# Mutating a nanobody against a bacterial DUF2200 protein

The target is a bacterial DUF2200 domain-containing protein.

Target sequence: MEKHRIYSVSVASVYPHYVAKAEKKGRTKAEVDEIICWLTGYGPQALDDQLAKNTSLENFFAQAPRMNPSRSLITGVICGVRVEEIQDTTMREIRYLDKLIDELAKGKAMDKILRK

Starting nanobody: QVQLVESGGGMVQPGGSLRLSCAASGFTFRIYYMSWVRRAPGKGPEWVSYINHNGDLIDYADSVKGRFTISRDNAKNTLYLQMNSLKPEDTALYYCAREAYTSDGLEIDIWGQGTQVTVSS

Predicted starting complex, target first:
Amino acid sequence: MEKHRIYSVSVASVYPHYVAKAEKKGRTKAEVDEIICWLTGYGPQALDDQLAKNTSLENFFAQAPRMNPSRSLITGVICGVRVEEIQDTTMREIRYLDKLIDELAKGKAMDKILRK
Amino acid sequence: QVQLVESGGGMVQPGGSLRLSCAASGFTFRIYYMSWVRRAPGKGPEWVSYINHNGDLIDYADSVKGRFTISRDNAKNTLYLQMNSLKPEDTALYYCAREAYTSDGLEIDIWGQGTQVTVSS
């Protein structure tokens, strides 16, 4: 039930929370956007279009131009679970993003966040 | 300022109907999950129903399924609960609530003050 509800959350409702989390730690909206674009392959305009359309998290990732293959290098704990152990593809994509924004807020350098 | 204001409560006999409204202001209503939660006398909060931002995902507690209908009007920033076939056990203070996604999942972050529904003979 909770997993299904999260998939239907509007990305537009989550995005301001990511920006606020980053800005409270002296990081920037531009860095949040760079992380999202790196992860999903959306360009900046395409990201803005998805936010304006009020796209669900599930559809946001499903419609992504190209989910970055290096995302499989993302490891560690977010929300009490290890992201590399998540089996459900949609939940894993959501938690990858949560993890990267958490790293940004904790002061990690962009070149370490954006796995190669 | 973020605000949720419920209305439409009152006293009805068993089998009756009521329609609750919740007027939202101070935030972008149309992008959030909304829910109804009720608190019966001497009880803790009980989730009643939720509706996602565009209304394409809705669920109900088993105790109200088939009798209650949640809906929203994003143009009017208003959440509704149509309550039919009311029973005495539906007597409670009914709260409108906003849910927001956090790293802990969807959680209620804004509550209204509630509107009283009393079902008795």
């Amino acid at each position: 039930m909770e997993k299904h509800r999260i998939y239907s959350v509007s990305v537009a409702s989550v995005y301001p929370h990511y920006v606020a989390k980053a800005e409270k730690k002296g990081r920037t909206k531009a860095e949040v956007d760079e992380i999202i674009c790196w992860l999903t392959g959306y360009g900046p305009q395409a990201l803005d279009d998805q936010l304006a359309k009020n796209t669900s998290l599930e559809n946001f990732f499903a419609q992504a131009p190209r989910m970055n293959p290096s995302r499989s290098l993302i490891t560690g704990v977010i929300c009490g679970v290890r992201v590399e152990e998540i089996q459900d593809t949609t939940m894993r994509e959501i938690r990858y993003l949560d993890k990267l924004i958490d790293e940004l807020a904790k002061g990690k350098a962009m070149d370490k966040i954006l796995r190669k | 300022q973020v605000q949720l204001v419920e209305s439409g409560g009152g006293m009805v006999q068993p089998g009756g109907s009521l329609r609750l409204s919740c007027a939202a202001s101070g935030f972008t209503f149309r992008i959030y999950y909304m829910s109804w939660v009720r608190r019966a006398p001497g009880k803790g909060p009980e989730w009643v129903s939720y509706i996602n931002h565009n209304g394409d995902l809705i669920d109900y507690a088993d105790s109200v399924k088939g009798r209650f209908t949640i809906s929203r009007d994003n143009a009017k920033n208003t959440l509704y609960l149509q309550m039919n076939s009311l029973k005495p056990e539906d007597t409670a203070l009914y709260y409108c609530a906003r849910e927001a996604y956090t790293s802990d999942g969807l959680e209620i972050d804004i509550w209204g003050q509630g509107t009283q529904v009393t079902v008795s003979s």

Every structure and binding outcome here comes from prediction rather than experiment.

## Step 1: I31S

Problem: Nanobody I31, in CDR1, rests against target A12, S13 and N54. Is I31S worth pursuing for binding?

Solution: No, it is predicted to bind far worse, with no reliable placement on the target. Serine probably offers too little nonpolar surface to cover this patch. I31 stays.

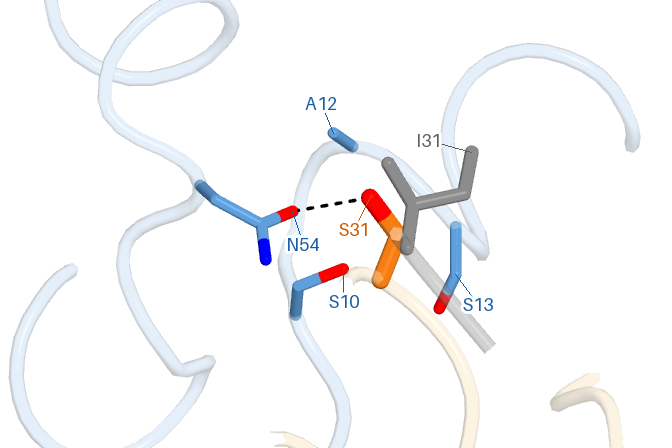
I31S is shown with the old side chain in gray, the new one in orange, and target S10, A12, S13 and N54 in blue. Each close-up shows one of several predicted models, with close polar atoms joined by dashes; the text follows the consensus of the predictions, so the two can differ.

## Step 2: I31T

Problem: Threonine keeps the branching of nanobody I31 beside target A12, S13 and N54. Does I31T favour or disfavour binding?

Solution: It disfavours predicted binding, and the modelled complex is uncertain. Branching alone seems unable to replace isoleucine's hydrophobic bulk, so I31 stays.

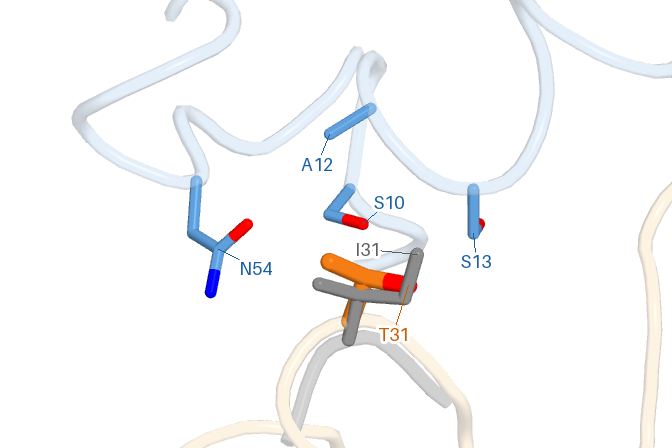
I31T is shown with target S10, A12, S13 and N54.

## Step 3: H53D

Problem: H53, in CDR2, hydrogen-bonds to the backbone of target S8 and N54 and lies against S10 and N54. How does H53D affect the thermodynamic favourability of binding?

Solution: Computed favourability falls sharply, and no dependable binding mode emerges. Aspartate cannot normally donate side-chain hydrogen bonds as histidine can, and its charge may sit poorly near backbone carbonyls. H53 stays.

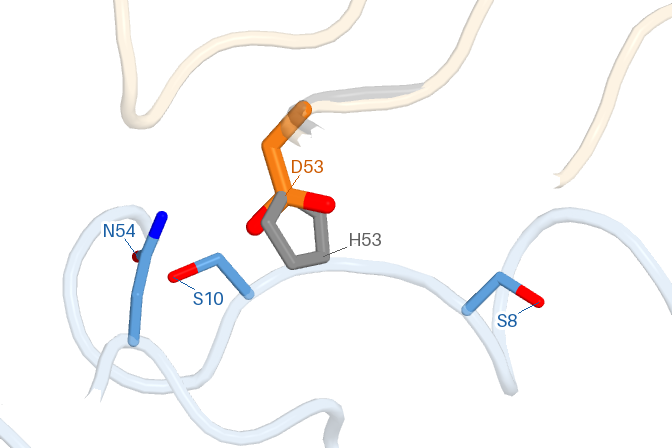
H53D is overlaid on the earlier design's pose, with target S8, S10 and N54.

## Step 4: Y50M

Problem: Y50, in CDR2, lies against target R5. What does Y50M mean for target engagement?

Solution: Much weaker engagement is predicted, with no trustworthy pose. Flexible methionine may be a poor substitute for a flat ring against arginine. Y50 stays.

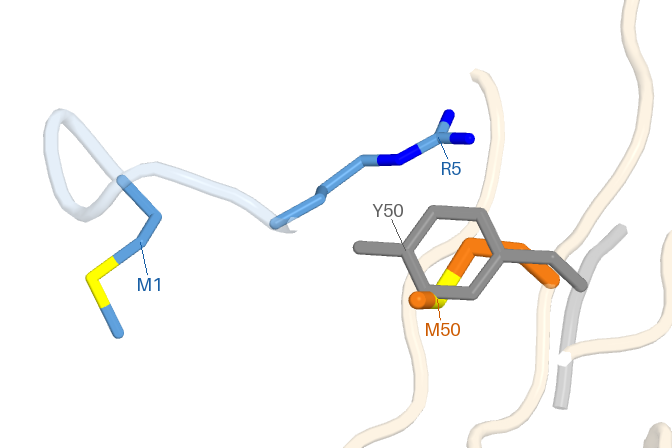
Y50M is shown with target M1 and R5.

## Step 5: Y101E

Problem: Y101, in CDR3, touches target I6, V9, V14 and D98 and hydrogen-bonds to R95 and D98. Is Y101E worth pursuing?

Solution: No, modelled binding is far worse, and the nanobody's position becomes uncertain. Glutamate likely loses the hydrophobic packing while bringing a like charge toward target D98. Y101 stays.

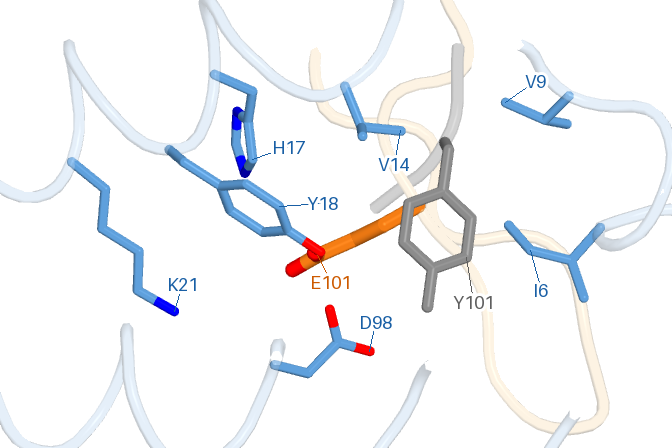
Y101E is shown with target I6, V9, V14, H17, Y18, K21 and D98.

## Step 6: Y33E

Problem: Y33, in CDR1, contacts target R5, S8 and V9 and hydrogen-bonds to the R5 backbone. Does Y33E favour or disfavour binding?

Solution: It strongly disfavours predicted binding, leaving no convincing complex. The likely cost is losing both a packing ring and a hydrogen-bond donor. Y33 stays.

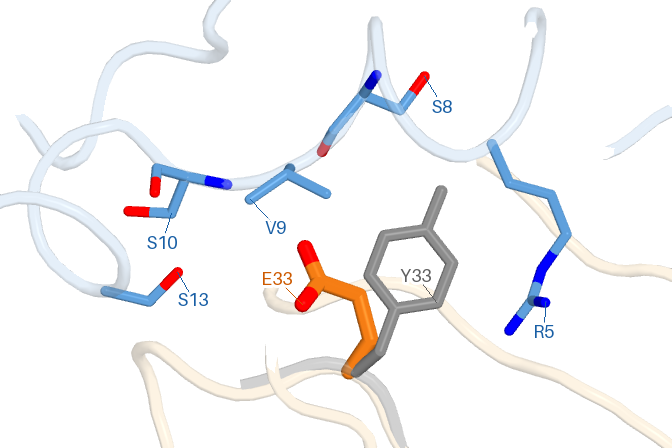
Y33E is overlaid on the earlier design's pose, with target R5, S8, V9, S10 and S13.

## Step 7: L57S

Problem: L57, in CDR2, leans on target S8. How does L57S affect the favourability of binding?

Solution: Computed favourability rises greatly, making this the best design so far. S57 only grazes target S8, but nanobody N52 gains a hydrogen bond to the S8 backbone. A smaller, polar side chain may let the loop settle into a better fit.

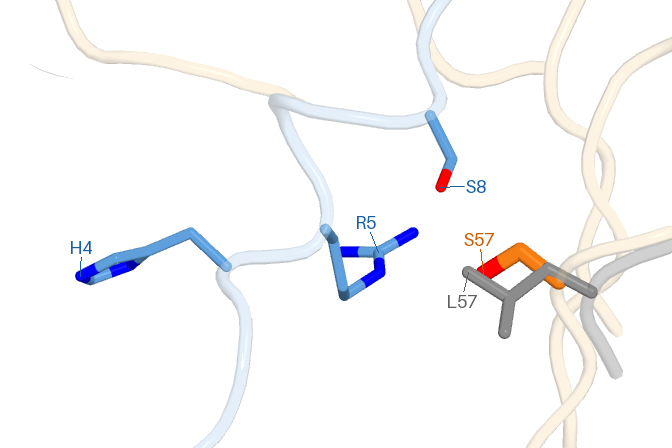
L57S is shown with target H4, R5 and S8.

## Step 8: I31T

Problem: With L57S in place, nanobody I31 still contacts target A12, S13 and N54. What does I31T now do to engagement?

Solution: Engagement is predicted to be much weaker. T31 touches the same three residues, so the contacts do not explain the drop. As with serine, reduced hydrophobic surface is a plausible cause. I31 stays.

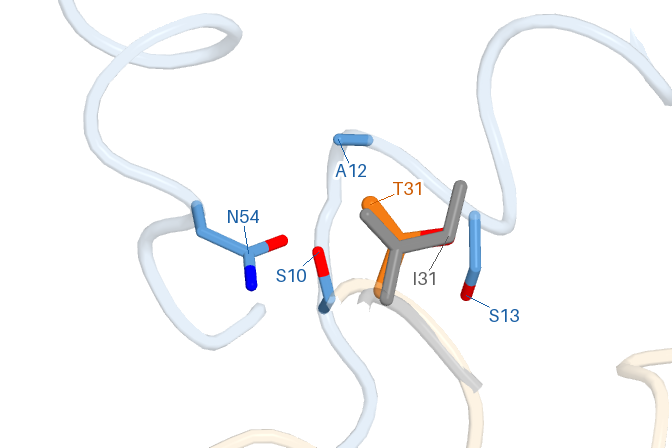
I31T is shown with target S10, A12, S13 and N54.

## Step 9: R30Y

Problem: R30, in CDR1, hydrogen-bonds through its backbone to target N54. Is R30Y worth pursuing?

Solution: No, it is expected to bind worse than the best design so far. Y30 keeps the backbone bond and adds no contact, leaving the decline unexplained. The mutation is dropped.

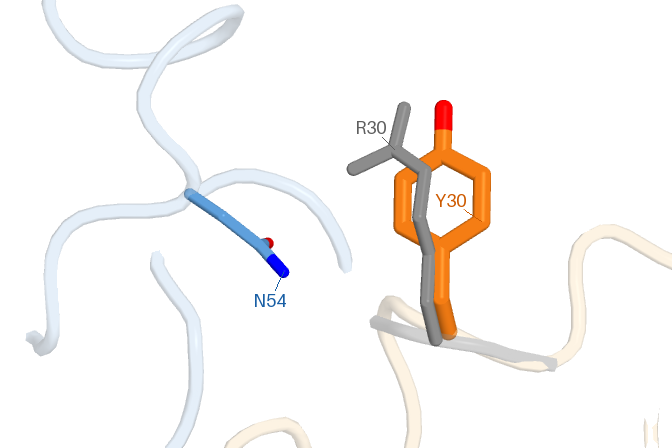
R30Y is shown with target N54.

## Step 10: Y50R

Problem: Nanobody Y50 rests against target R5. Does Y50R favour or disfavour binding?

Solution: It heavily disfavours modelled binding, and the nanobody cannot be placed reliably. Replacing the ring with a positive charge beside target R5 probably turns a useful contact into repulsion. Y50 stays.

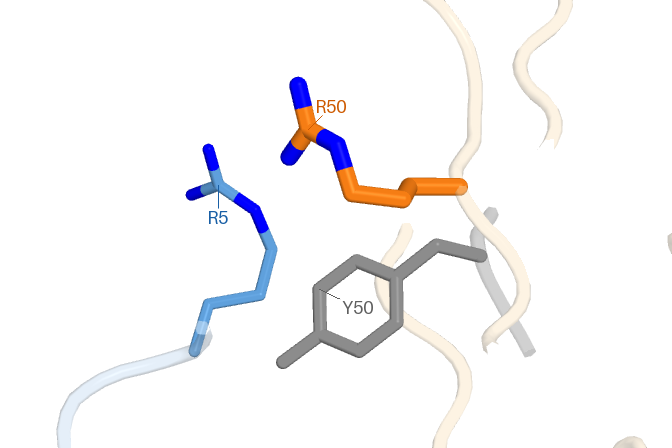
Y50R is shown with target R5.

## Step 11: Y101N

Problem: Nanobody Y101 spans the target's hydrophobic patch around I6 and V14 and its charged R95 and D98. How does Y101N affect the favourability of binding?

Solution: Predicted favourability drops steeply, with no well-defined complex. Neutral asparagine fares badly, as glutamate does, which suggests that tyrosine's reach and aromatic surface matter apart from any charge effect. Y101 stays.

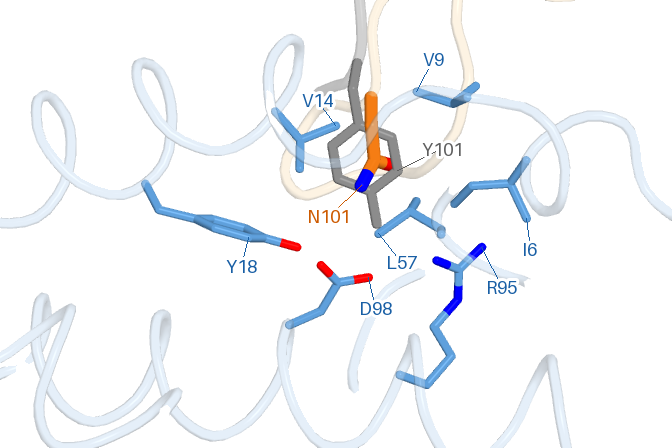
Y101N is shown with target I6, V9, V14, Y18, R95 and D98.

## Step 12: R30S

Problem: The backbone of nanobody R30 hydrogen-bonds to target N54. What is the consequence of R30S for engagement?

Solution: Stronger engagement is predicted, and R30S joins L57S in the best design so far. S30 only brushes target N54, while the backbone of nanobody I31 gains a hydrogen bond to target S10. Packing is lost between I31 and target N54, Y101 and target D98, and L106 and target V9. A small residue, unlike arginine or tyrosine, may allow a shift in CDR1 that outweighs those losses.

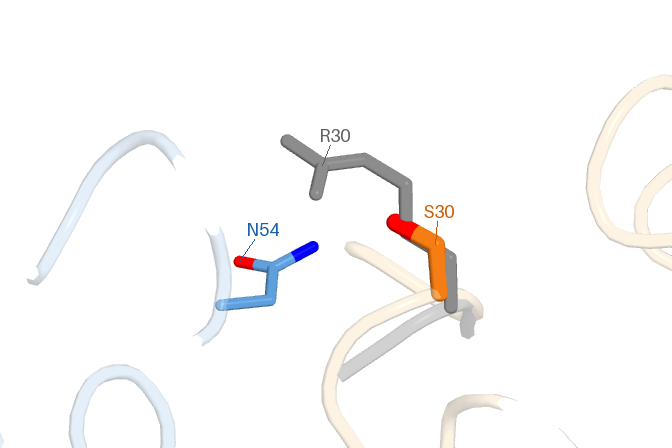
R30S is shown with target N54.

## Step 13: S103G

Problem: In the best design so far, S103 of CDR3 makes only glancing contact with target H17 and C79. Is S103G worth pursuing?

Solution: Yes, it is predicted to bind better, and it is carried forward with L57S and R30S. The G103 backbone hydrogen-bonds to target R95, and nanobody D104 now rests on target C79. Glycine's flexibility probably helps the loop turn its backbone toward the arginine.

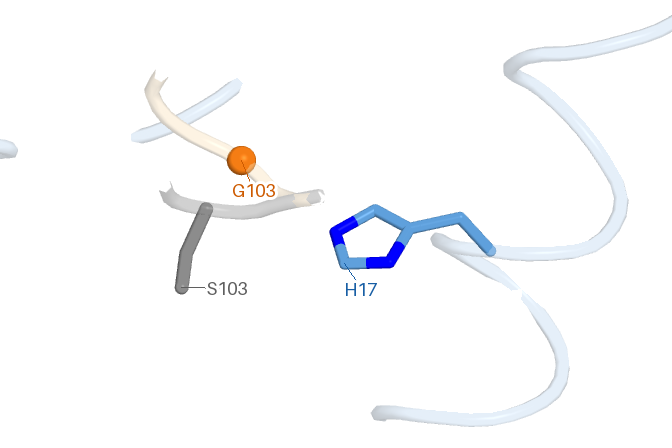
S103G is shown with target H17.

## Step 14: L106D

Problem: L106, in CDR3, sits against target R5. Does L106D favour or disfavour binding?

Solution: It strongly disfavours computed binding, and no credible pose results. Target R5 already pairs with nanobody E99, so a second acid may crowd negative charges together while removing leucine's nonpolar packing. L106 stays.

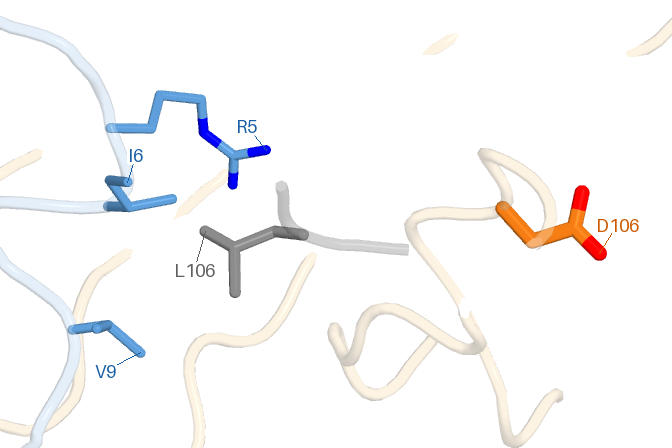
L106D is overlaid on the earlier design's pose, with target R5, I6 and V9.

## Step 15: A100Y

Problem: A100, in CDR3, has no consistent contact with the target. How does A100Y affect the favourability of binding?

Solution: Predicted favourability goes down, so A100 stays. Y100 reaches target H17 and nanobody L106 regains target V9, but I31 loses its backbone hydrogen bond to target S13, and Y101 loses contact with target Y18. The added bulk may push more valuable interactions out of place.

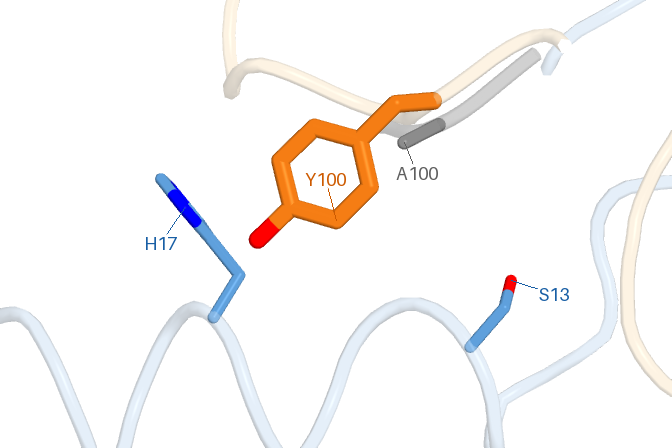
A100Y is shown with target S13 and H17.

## Step 16: Y50Q

Problem: Nanobody Y50 still lies against target R5. What does Y50Q mean for engagement?

Solution: Weaker engagement is predicted, so Y50 stays. Q50 both touches and hydrogen-bonds to target R5. Nanobody N52 gains packing against target S8, while L106 adds a backbone bond to target R5 and contact with V9. These gains do not explain the decline, although the methionine, arginine and glutamine results together suggest that the aromatic ring matters.

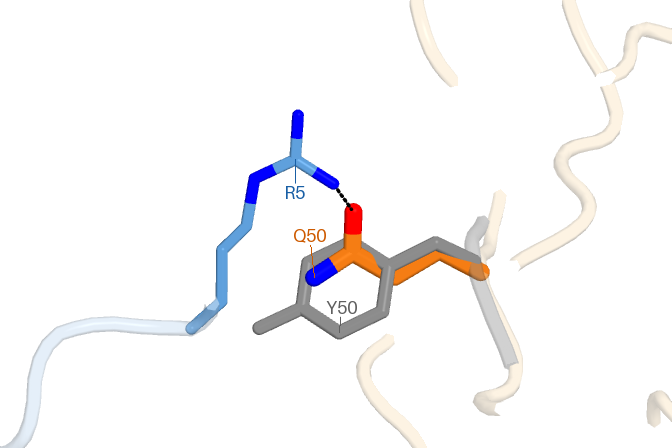
Y50Q is shown with target R5.

## Step 17: E99W

Problem: E99, in CDR3, forms a salt bridge with target R5. Is E99W worth pursuing?

Solution: No, it is predicted to bind far worse, with no reliable arrangement of the two proteins. Tryptophan removes the arginine's charge partner and may also be too large for the site. E99 stays.

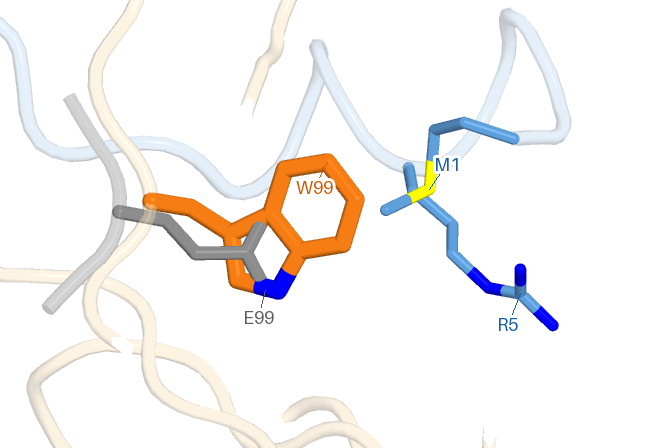
E99W is shown with target M1 and R5.

## The resulting design

The overall best design carries R30S, L57S and S103G. It is predicted to bind far better than the starting nanobody, and its interface is modelled with confidence.

Final sequence: QVQLVESGGGMVQPGGSLRLSCAASGFTFSIYYMSWVRRAPGKGPEWVSYINHNGDSIDYADSVKGRFTISRDNAKNTLYLQMNSLKPEDTALYYCAREAYTGDGLEIDIWGQGTQVTVSS

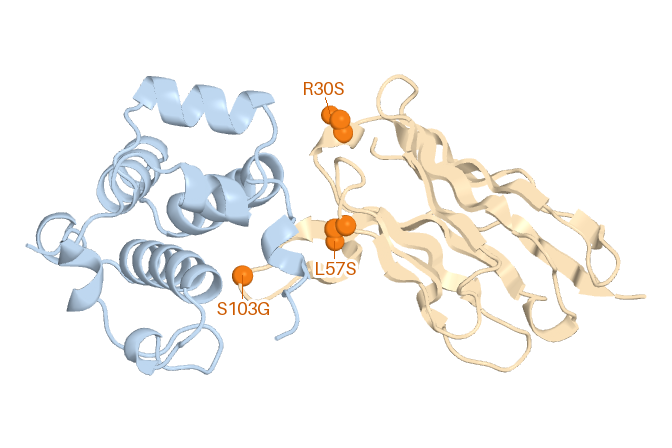
The final complex shows the target in pale blue and the nanobody in pale orange, with side chains that differ from the start as orange spheres.

## What this target wants from a binder

The predictions favour surrounding target R5 with an acid at nanobody position 99, tyrosines at 33 and 50, and a nonpolar leucine at 106. They also favour tyrosine at 101, which in the final model packs against target I6, V14, H17 and Y18 and hydrogen-bonds to R95 and D98. Hydrophobic I31 suits target A12 and S13, while H53 supplies a ring against target S10 and S56 and a hydrogen bond to the N54 backbone.

Around these anchors, the predictions prefer small residues: serine at nanobody positions 30 and 57 and glycine at 103, each accompanied by a gained hydrogen bond involving backbone atoms. They disfavour smaller polar residues at 31, replacing the rings at 33, 50, 53 or 101, and bulky aromatics at 30, 99 or 100. Near target R5, they argue against both a positive charge at nanobody position 50 and trading existing packing for an extra acid.